A lone tryptophan stands out among the helices and short loops where this antibody Fv meets its target, a putative flap endonuclease-1-like 5' DNA nuclease from Xanthomonadaceae. Every structure and outcome here is a computed prediction, not a laboratory measurement.

Target sequence: MPFATHERERLLAAHGVGPTVIARLEQIGYHTFADLAQATPADINAQIAAMLGTTCWRNSPQARTAIANAIAVAQAQSPNTSSKKSSIIR

Starting design: VH: EVQLVQSGAEVKKPGASVKVSCKASGYTFTTYMIHWVRQAPGQGLEWIGYINPKNGYTTYRRKFQGRVTMTADTSTSTVYMELSSLRSEDTAVYYCARMASTDDDDARSYWGQGTLVTVSS VL: DVQVTQSPSSLSASVGDRVTITCRSSQSVKDFFGTDLLSWYLHKPGKAPQLLIYEASNRASGVPDRFSGSGSGTDFTLTISSLQPEDFATYYCQQVHNPPTTFGQGTKVEIK

In silico complex, binder last:
């Protein structure tokens, strides 16, 4: 299931995030900002690298920047700030 | 060391279902996809699909869509593949695999030992 | 789906021979980093498949250097520079650029 059109448009506006980066996120099961915002960047890079059998998605600064920027977009658009009042103590 | 250990051989009649298990050990179970690949007698390797154990996301080859279900149980580090409406053409050795990985500067794939599923009337 | 075709389907060779196997993909397997996402596997009866080559030309860990991969885009070659008795097996290429990650039909290498 792909990202919603408005989410995809926001992702494409981020530096280093193109159609291929979005496809890789979808191929490992990220389809919403809610899910993506909670992801650990290094885990995503590792899962994509393992899916493809490649070093580039873990080792490349370009790949690391793309995934970090995608997650940041999802985090900036999160609607759940009011439900997170108790998370300060975590 | 990484290991994938599969359940034992199965004999089934046409129309039945089979559920093959694949228990992973030696690594963080939720970090890597598990793929399923089969080989029928006299045939090549055939990719079936994969599951992401972290979120349960699955992708299946179109020919198996509607007949295959993959699930993961993180509490036991085990993946299951269930194939329904079995036909004689489904007779094969079924493998679970963690495909090529470059962790720790090692590039390897890790495969289960294979599970023979025989479908005969 | 990406189609992957190997040639030849089988061959017979003697120990010490140079063996080449080709793999053609119906679509480019090159990722936007410029890396060719093509793997080669060795498979012997009764054993699990073994990764030989990843990213078209990189040997997997523990793979002897008589095995090499080359090619780019859609056309790839696996070469065994000096065939050993343990090398008779079936060899598969696999594109891993996009799911479904398809295998070639295989090349059976038999020792004469």
């Amino acid at each position: 299931m792909p990202f919603a059109t408005h989410e995809r448009e926001r992702l494409l506006a981020a530096h280093g995030v193109g159609p291929t980066v979005i496809a890789r996120l979808e191929q490992i099961g990220y389809h919403t900002f809610a899910d993506l915002a909670q992801a650990t960047p290094a885990d995503i890079n590792a899962q994509i690298a393992a899916m493809l059998g490649t070093t580039c998605w873990r080792n490349s600064p370009q790949a690391r920047t793309a995934i970090a920027n995608a997650i940041a977009v999802a985090q900036a658009q999160s609607p759940n700030t009011s439900s997170k009042k108790s998370s300060i103590i975590r | 060391e990484v290991q994938l250990v599969q359940s034992g051989a199965e004999v089934k009649k046409p129309g039945a279902s089979v559920k093959v298990s694949c228990k992973a050990s030696g690594y963080t179970f939720t970090t890597y996809m598990i793929h399923w690949v089969r080989q029928a007698p006299g045939q090549g390797l055939e990719w079936i699909g994969y599951i992401n154990p972290k979120n349960g996301y699955t992708t299946y080859r179109r020919k198996f869509q509607g007949r295959v279900t993959m699930t993961a149980d993180t509490s036991t580090s085990t993946v299951y593949m269930e194939l329904s409406s079995l036909r004689s053409e489904d007779t094969a050795v079924y493998y679970c695999a963690r495909m090529a990985s470059t962790d720790d500067d090692d590039a390897r794939s890790y495969w289960g030992q294979g599970t023979l599923v025989t479908v005969s009337s | 789906d990406v189609q992957v075709t190997q040639s030849p389907s089988s061959l017979s060779a003697s120990v010490g021979d140079r063996v080449t196997i080709t793999c053609r993909s119906s679509q480019s397997v090159k990722d936007f980093f410029g890396t060719d996402l093509l793997s080669w596997y060795l498979h012997k009866p009764g054993k699990a498949p073994q990764l030989l080559i990843y990213e078209a030309s990189n040997r997997a860990s523990g793979v002897p250097d008589r095995f090499s991969g080359s090619g780019s885009g859609t056309d790839f070659t696996l070469t065994i520079s000096s065939l050993q008795p343990e090398d008779f097996a079936t060899y598969y290429c696999q594109q891993v650029h996009n799911p479904p990650t398809t295998f070639g039909q295989g090349t059976k290498v038999e020792i004469k």

Binder residues carry H: or L: for the heavy or light chain, and target residues have no prefix. Numbering is sequential along each chain. Each variant is compared with the current lead, initially the starting design.

Problem: L:Glu55 hydrogen-bonds to Thr54, Thr55 and the Thr55 backbone. What follows from changing L: glutamate 55 to tyrosine?

Solution: The variant scores far below the current lead. The model cannot place it reliably, so its contacts are unknown. A bulky ring probably cannot replace a carboxylate that accepts hydrogen bonds from neighbouring threonines.

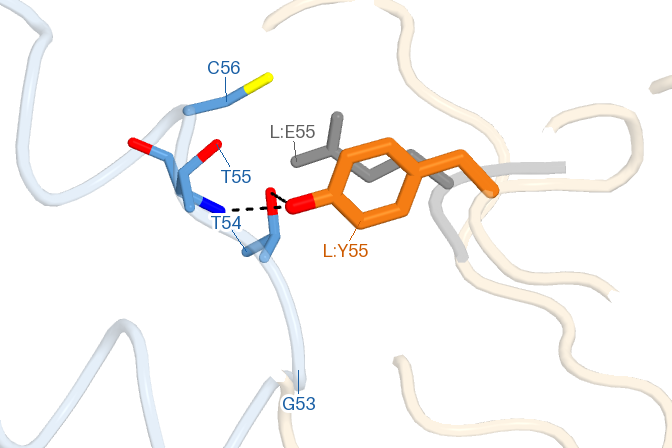
L: glutamate 55 to tyrosine beside Thr54 and Thr55, with the old side chain gray, the new one orange and target residues blue. These views use one predicted model apiece and draw its polar contacts as dashes; the description keeps to bonds found in a majority of the models.

Problem: H:Tyr57 lies against Gln27, Ile28, Gly29 and His31. How does H: tyrosine 57 to glycine fare?

Solution: It is predicted to bind more weakly. Glycine only grazes Gly29, and although H:Asn55 picks up contacts with that residue, they apparently do not make up for the surface the ring covers.

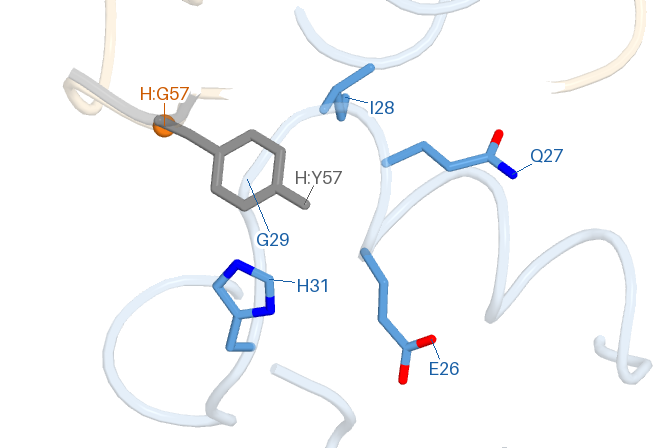
H: tyrosine 57 to glycine, with Gln27, Ile28, Gly29 and His31.

Problem: H:Asn52 hydrogen-bonds to Gln47 and the backbone of Ile28. What does H: asparagine 52 to aspartate do?

Solution: By the model, this variant is far less likely to bind, and no dependable structure emerges. Aspartate keeps the shape but adds a charge and loses the amide's hydrogen-bond donor, which a backbone carbonyl here may require.

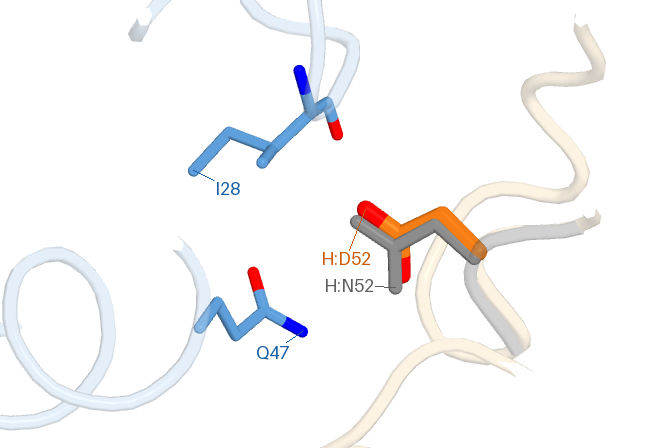
H: asparagine 52 to aspartate, overlaid on the current lead's pose, with Ile28 and Gln47.

Problem: Consider again the ring resting on Gln27, Ile28, Gly29 and His31. What if the edit is H: tyrosine 57 to histidine?

Solution: Predicted binding is about the same, and the current lead keeps its tyrosine. Histidine loses His31 but covers the other residues and hydrogen-bonds to the Gln27 backbone. A smaller ring seems sufficient for this patch.

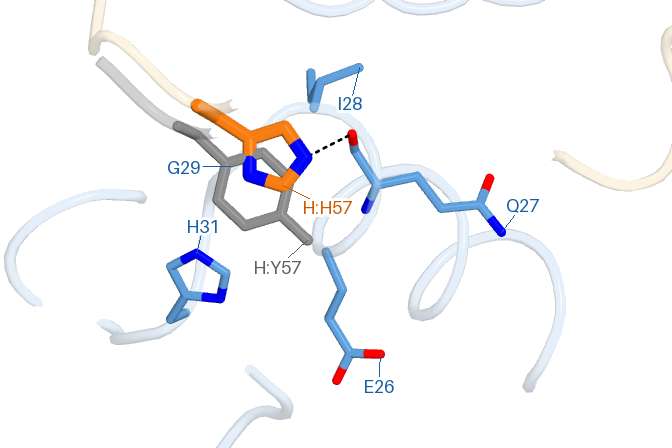
H: tyrosine 57 to histidine, with Gln27, Ile28, Gly29 and His31.

Problem: L:Val96 sits against Leu52. What is the effect of L: valine 96 to threonine?

Solution: The variant is predicted to bind more tightly and becomes the current lead. Threonine still touches Leu52 and now hydrogen-bonds to its backbone. The likely advantage is a hydroxyl added without changing valine's branched shape. Elsewhere, new hydrogen bonds join H:Tyr32 to Arg58 and L:His97 to Arg24.

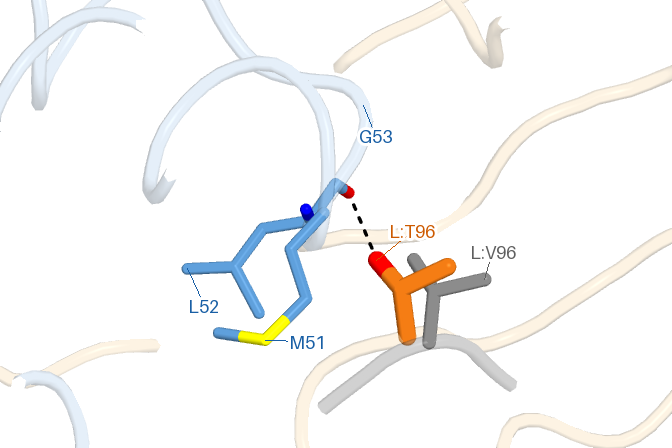
L: valine 96 to threonine, near Met51, Leu52 and Gly53.

Problem: H:Met33 touches the hydrophobic residues Ile28 and Met51. How does the complex respond to H: methionine 33 to valine?

Solution: The edit is predicted to stabilize the complex and is carried forward. Valine nestles against Ala50 and Met51. H:His35 gains a hydrogen bond to the Met51 backbone, H:Ala100 pairs backbone to backbone with Thr54, and H:Ser101 reaches Ala49, while H:Thr30 loses its bond to Gln47. The shorter side chain may let the heavy chain settle closer to this helix and the following loop.

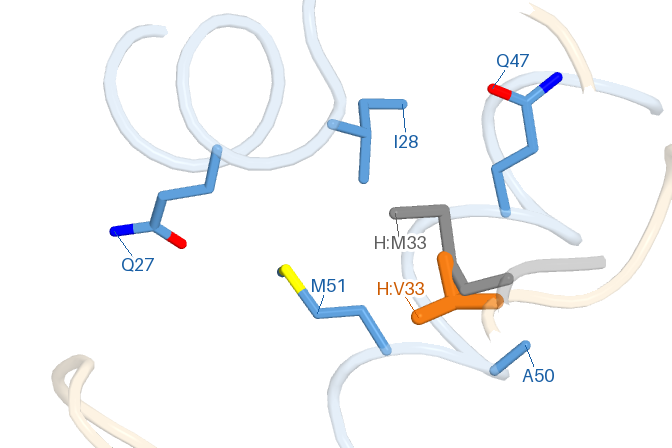
H: methionine 33 to valine, with Ile28, Ala50 and Met51.

Problem: H:Asn55 hydrogen-bonds to the Ile28 backbone, and L:Thr35 touches Cys56. What comes of combining H: asparagine 55 to phenylalanine with L: threonine 35 to serine?

Solution: Together they score below the current lead. Phenylalanine trades the hydrogen bond for contact with Gly29 and Tyr30, serine stays on Cys56, and the heavy chain loses contacts at Ala49 and Ala50. The missing bond is a plausible cause, but neither edit is tested alone.

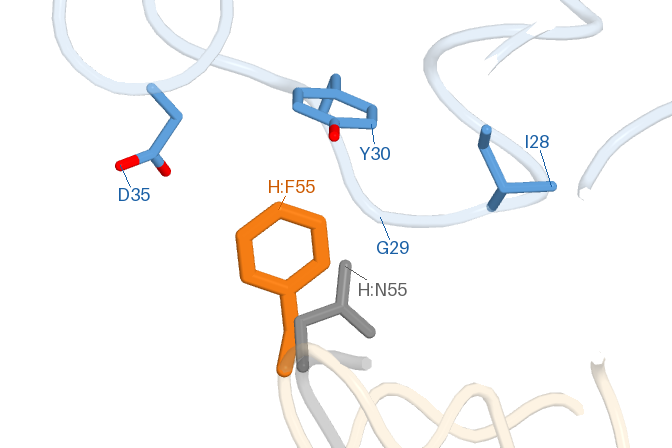
H: asparagine 55 to phenylalanine, near Ile28, Gly29 and Tyr30.

Problem: L:His97 hydrogen-bonds to Arg24 through both backbone and side chain. Where does L: histidine 97 to glutamate rank?

Solution: It is predicted to bind more weakly. A salt bridge to Arg24 replaces those bonds, while H:Ala100 loses Thr54 and H:Ser101 leaves Ala49 and Ala50. The new charge pair may come at the price of a poorer fit elsewhere.

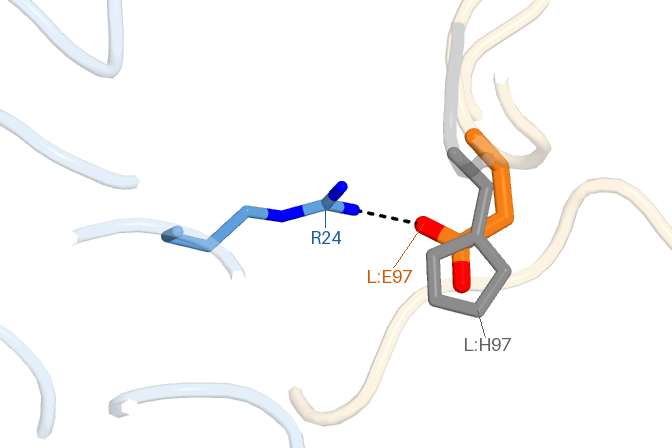
L: histidine 97 to glutamate, beside Arg24.

Problem: H:Val33 contacts Ala50 and Met51. L:Asp31 forms a salt bridge with Arg24 and both touches and hydrogen-bonds to Trp57. What happens with H: valine 33 to tyrosine plus L: aspartate 31 to leucine?

Solution: The pair is predicted to destabilize the complex greatly. Leucine touches Trp57 but makes neither polar interaction. Tyrosine meets Ile28, Gln47 and Met51, and heavy-chain bonds to the backbones of Gln27, Met51 and Thr54 disappear. Lost charge and added bulk could both matter, and this variant cannot separate them.

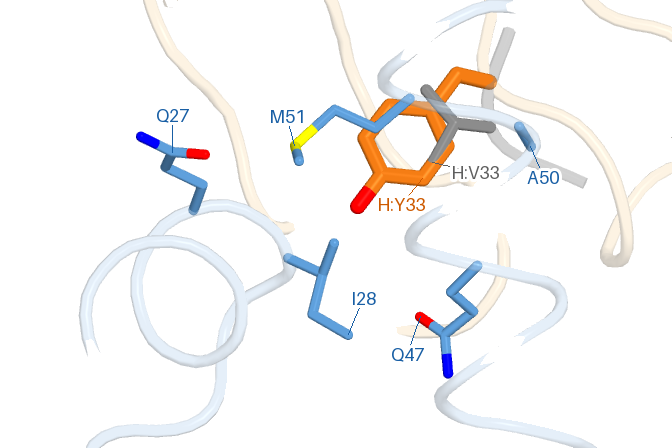
H: valine 33 to tyrosine, with Ile28, Gln47, Ala50 and Met51.

Problem: In the current lead, L:Asp31 still engages Arg24 and Trp57. What about L: aspartate 31 to tryptophan?

Solution: This variant scores far below the current lead. The new ring leans on Trp57 without the salt bridge or hydrogen bond, and neighbouring L:Phe32 loses Thr20 and Val21. Hydrophobic contact appears a poor substitute for a small acid that serves both the arginine and the tryptophan.

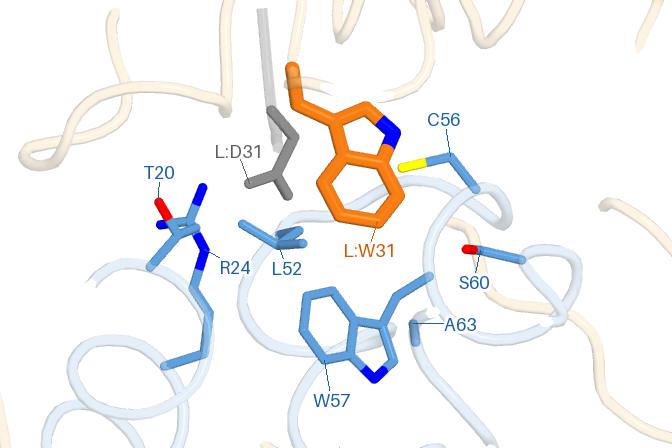
L: aspartate 31 to tryptophan, with Thr20, Arg24 and Trp57.

Problem: H:Val33 remains against Ala50 and Met51. What does H: valine 33 to tyrosine do by itself?

Solution: Predicted binding is much weaker. Tyrosine touches Ile28 and Met51 and even hydrogen-bonds to the Ile28 backbone, but the H:His35, H:Ala100 and H:Ser101 contacts that came with valine vanish. The order of valine, then methionine, then tyrosine suggests that bulk here holds the surrounding residues off the target.

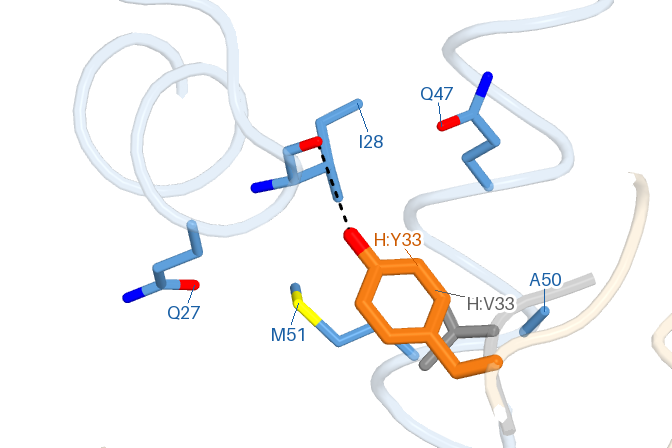
H: valine 33 to tyrosine, near Gln27, Ile28, Ala50 and Met51.

Problem: H:Thr102 now only brushes Thr55, Arg58 and Asn59, while L:Phe32 rests on Thr20, Val21 and Trp57. How do H: threonine 102 to serine and L: phenylalanine 32 to isoleucine fare together?

Solution: The variant is more likely to bind, by the model, and both edits enter the current lead. Serine skims Arg58, isoleucine keeps Thr20 and Trp57, and L:Phe33 loses Cys56. These contacts do not explain the gain, and neither edit can be credited alone.

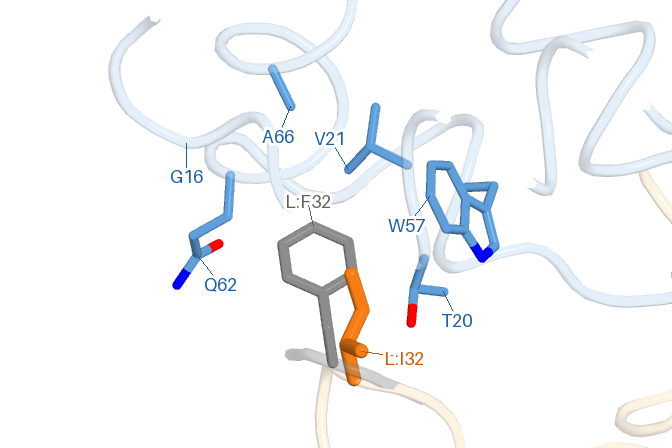
L: phenylalanine 32 to isoleucine, with Thr20, Val21 and Trp57.

Problem: H:Thr31 makes glancing contact with Asp43, Ala46, Gln47 and Arg58. What results from H: threonine 31 to isoleucine?

Solution: It scores about level with the current lead and is not kept. Isoleucine stays at the fringe of Asp43, Ala46 and Gln47, so neither side chain seems to contribute much.

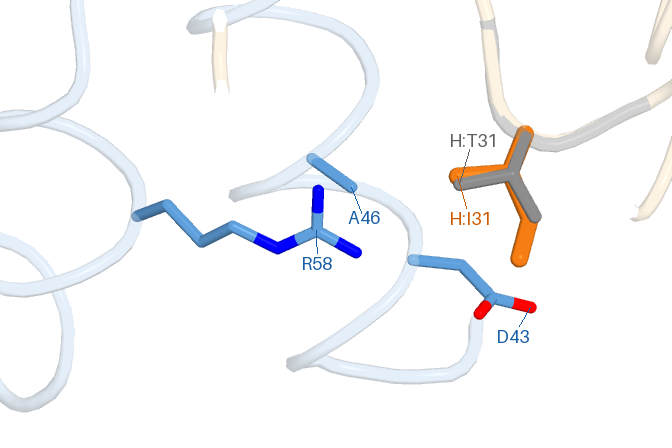
H: threonine 31 to isoleucine, near Asp43, Ala46 and Arg58.

Problem: H:Asn55 bonds to the Ile28 backbone, and L:Thr96 touches Leu52 and bonds to its backbone. What is the effect of H: asparagine 55 to glutamine with L: threonine 96 to arginine?

Solution: The combination is predicted to bind far more weakly. Both new residues preserve those contacts, and arginine adds a bond to the Met51 backbone. However, H:Val33 loses Ala50, H:Met99 loses Gly53 and H:Ala100 loses Thr54. The long arginine may crowd this stretch away from the heavy chain, though its effect is not isolated.

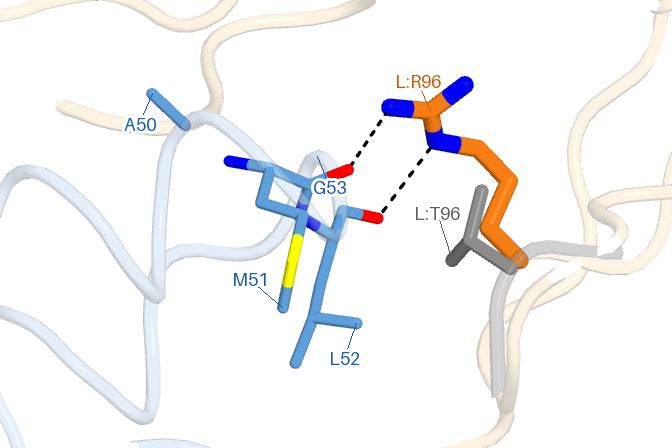
L: threonine 96 to arginine, with Ala50, Met51, Leu52 and Gly53.

Problem: L:Glu55 lies against Thr54 and hydrogen-bonds to it, to Thr55 and to the Thr55 backbone. How does L: glutamate 55 to aspartate compare?

Solution: Predicted binding is essentially unchanged, so glutamate stays. Aspartate makes the same contacts, and L:Tyr54 now reaches Thr55. Set beside the tyrosine variant, this suggests that the carboxylate matters more than its exact reach.

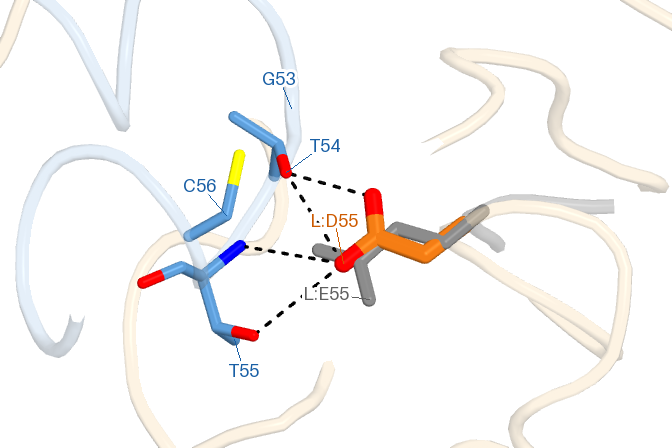
L: glutamate 55 to aspartate, beside Thr54 and Thr55.

The best design overall carries L: valine 96 to threonine, H: methionine 33 to valine, H: threonine 102 to serine and L: phenylalanine 32 to isoleucine. It is predicted to bind far more tightly than the starting design, and its interface is modelled with confidence.

Final design: VH: EVQLVQSGAEVKKPGASVKVSCKASGYTFTTYVIHWVRQAPGQGLEWIGYINPKNGYTTYRRKFQGRVTMTADTSTSTVYMELSSLRSEDTAVYYCARMASSDDDDARSYWGQGTLVTVSS VL: DVQVTQSPSSLSASVGDRVTITCRSSQSVKDIFGTDLLSWYLHKPGKAPQLLIYEASNRASGVPDRFSGSGSGTDFTLTISSLQPEDFATYYCQQTHNPPTTFGQGTKVEIK

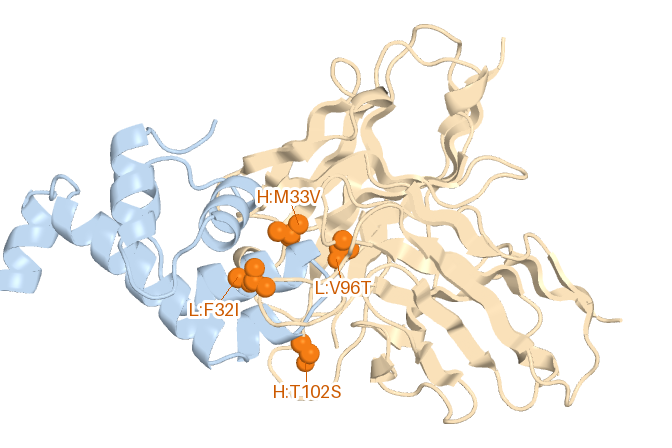
The whole final complex, with the target pale blue, the binder pale orange and side chains that differ from the start as orange spheres.

Against this target, the predictions favor compact side chains facing the stretch from Ala50 to Gly53. H:Val33 appears to leave room for its neighbours to bond to the target's backbone, and L:Thr96 supplies such a bond itself. Around them, the model prefers specific polar partners: L:Asp31 for Arg24 and Trp57, L:His97 for Arg24, either acid at L:55 for Thr54 and Thr55, and H:Asn52 for Ile28 and Gln47. A tyrosine or histidine ring suits H:57. H:Asn55, H:Ser102 and L:Ile32 also belong to the favored design, but the evidence for them comes only from paired edits.

The predictions argue against bulk at H:33 and possibly L:96, aromatic rings in place of the acids at L:31 and L:55, negative charge at H:52 or L:97, and glycine at H:57. They also suggest that a new hydrogen bond or salt bridge is worth having only if the surrounding fit survives.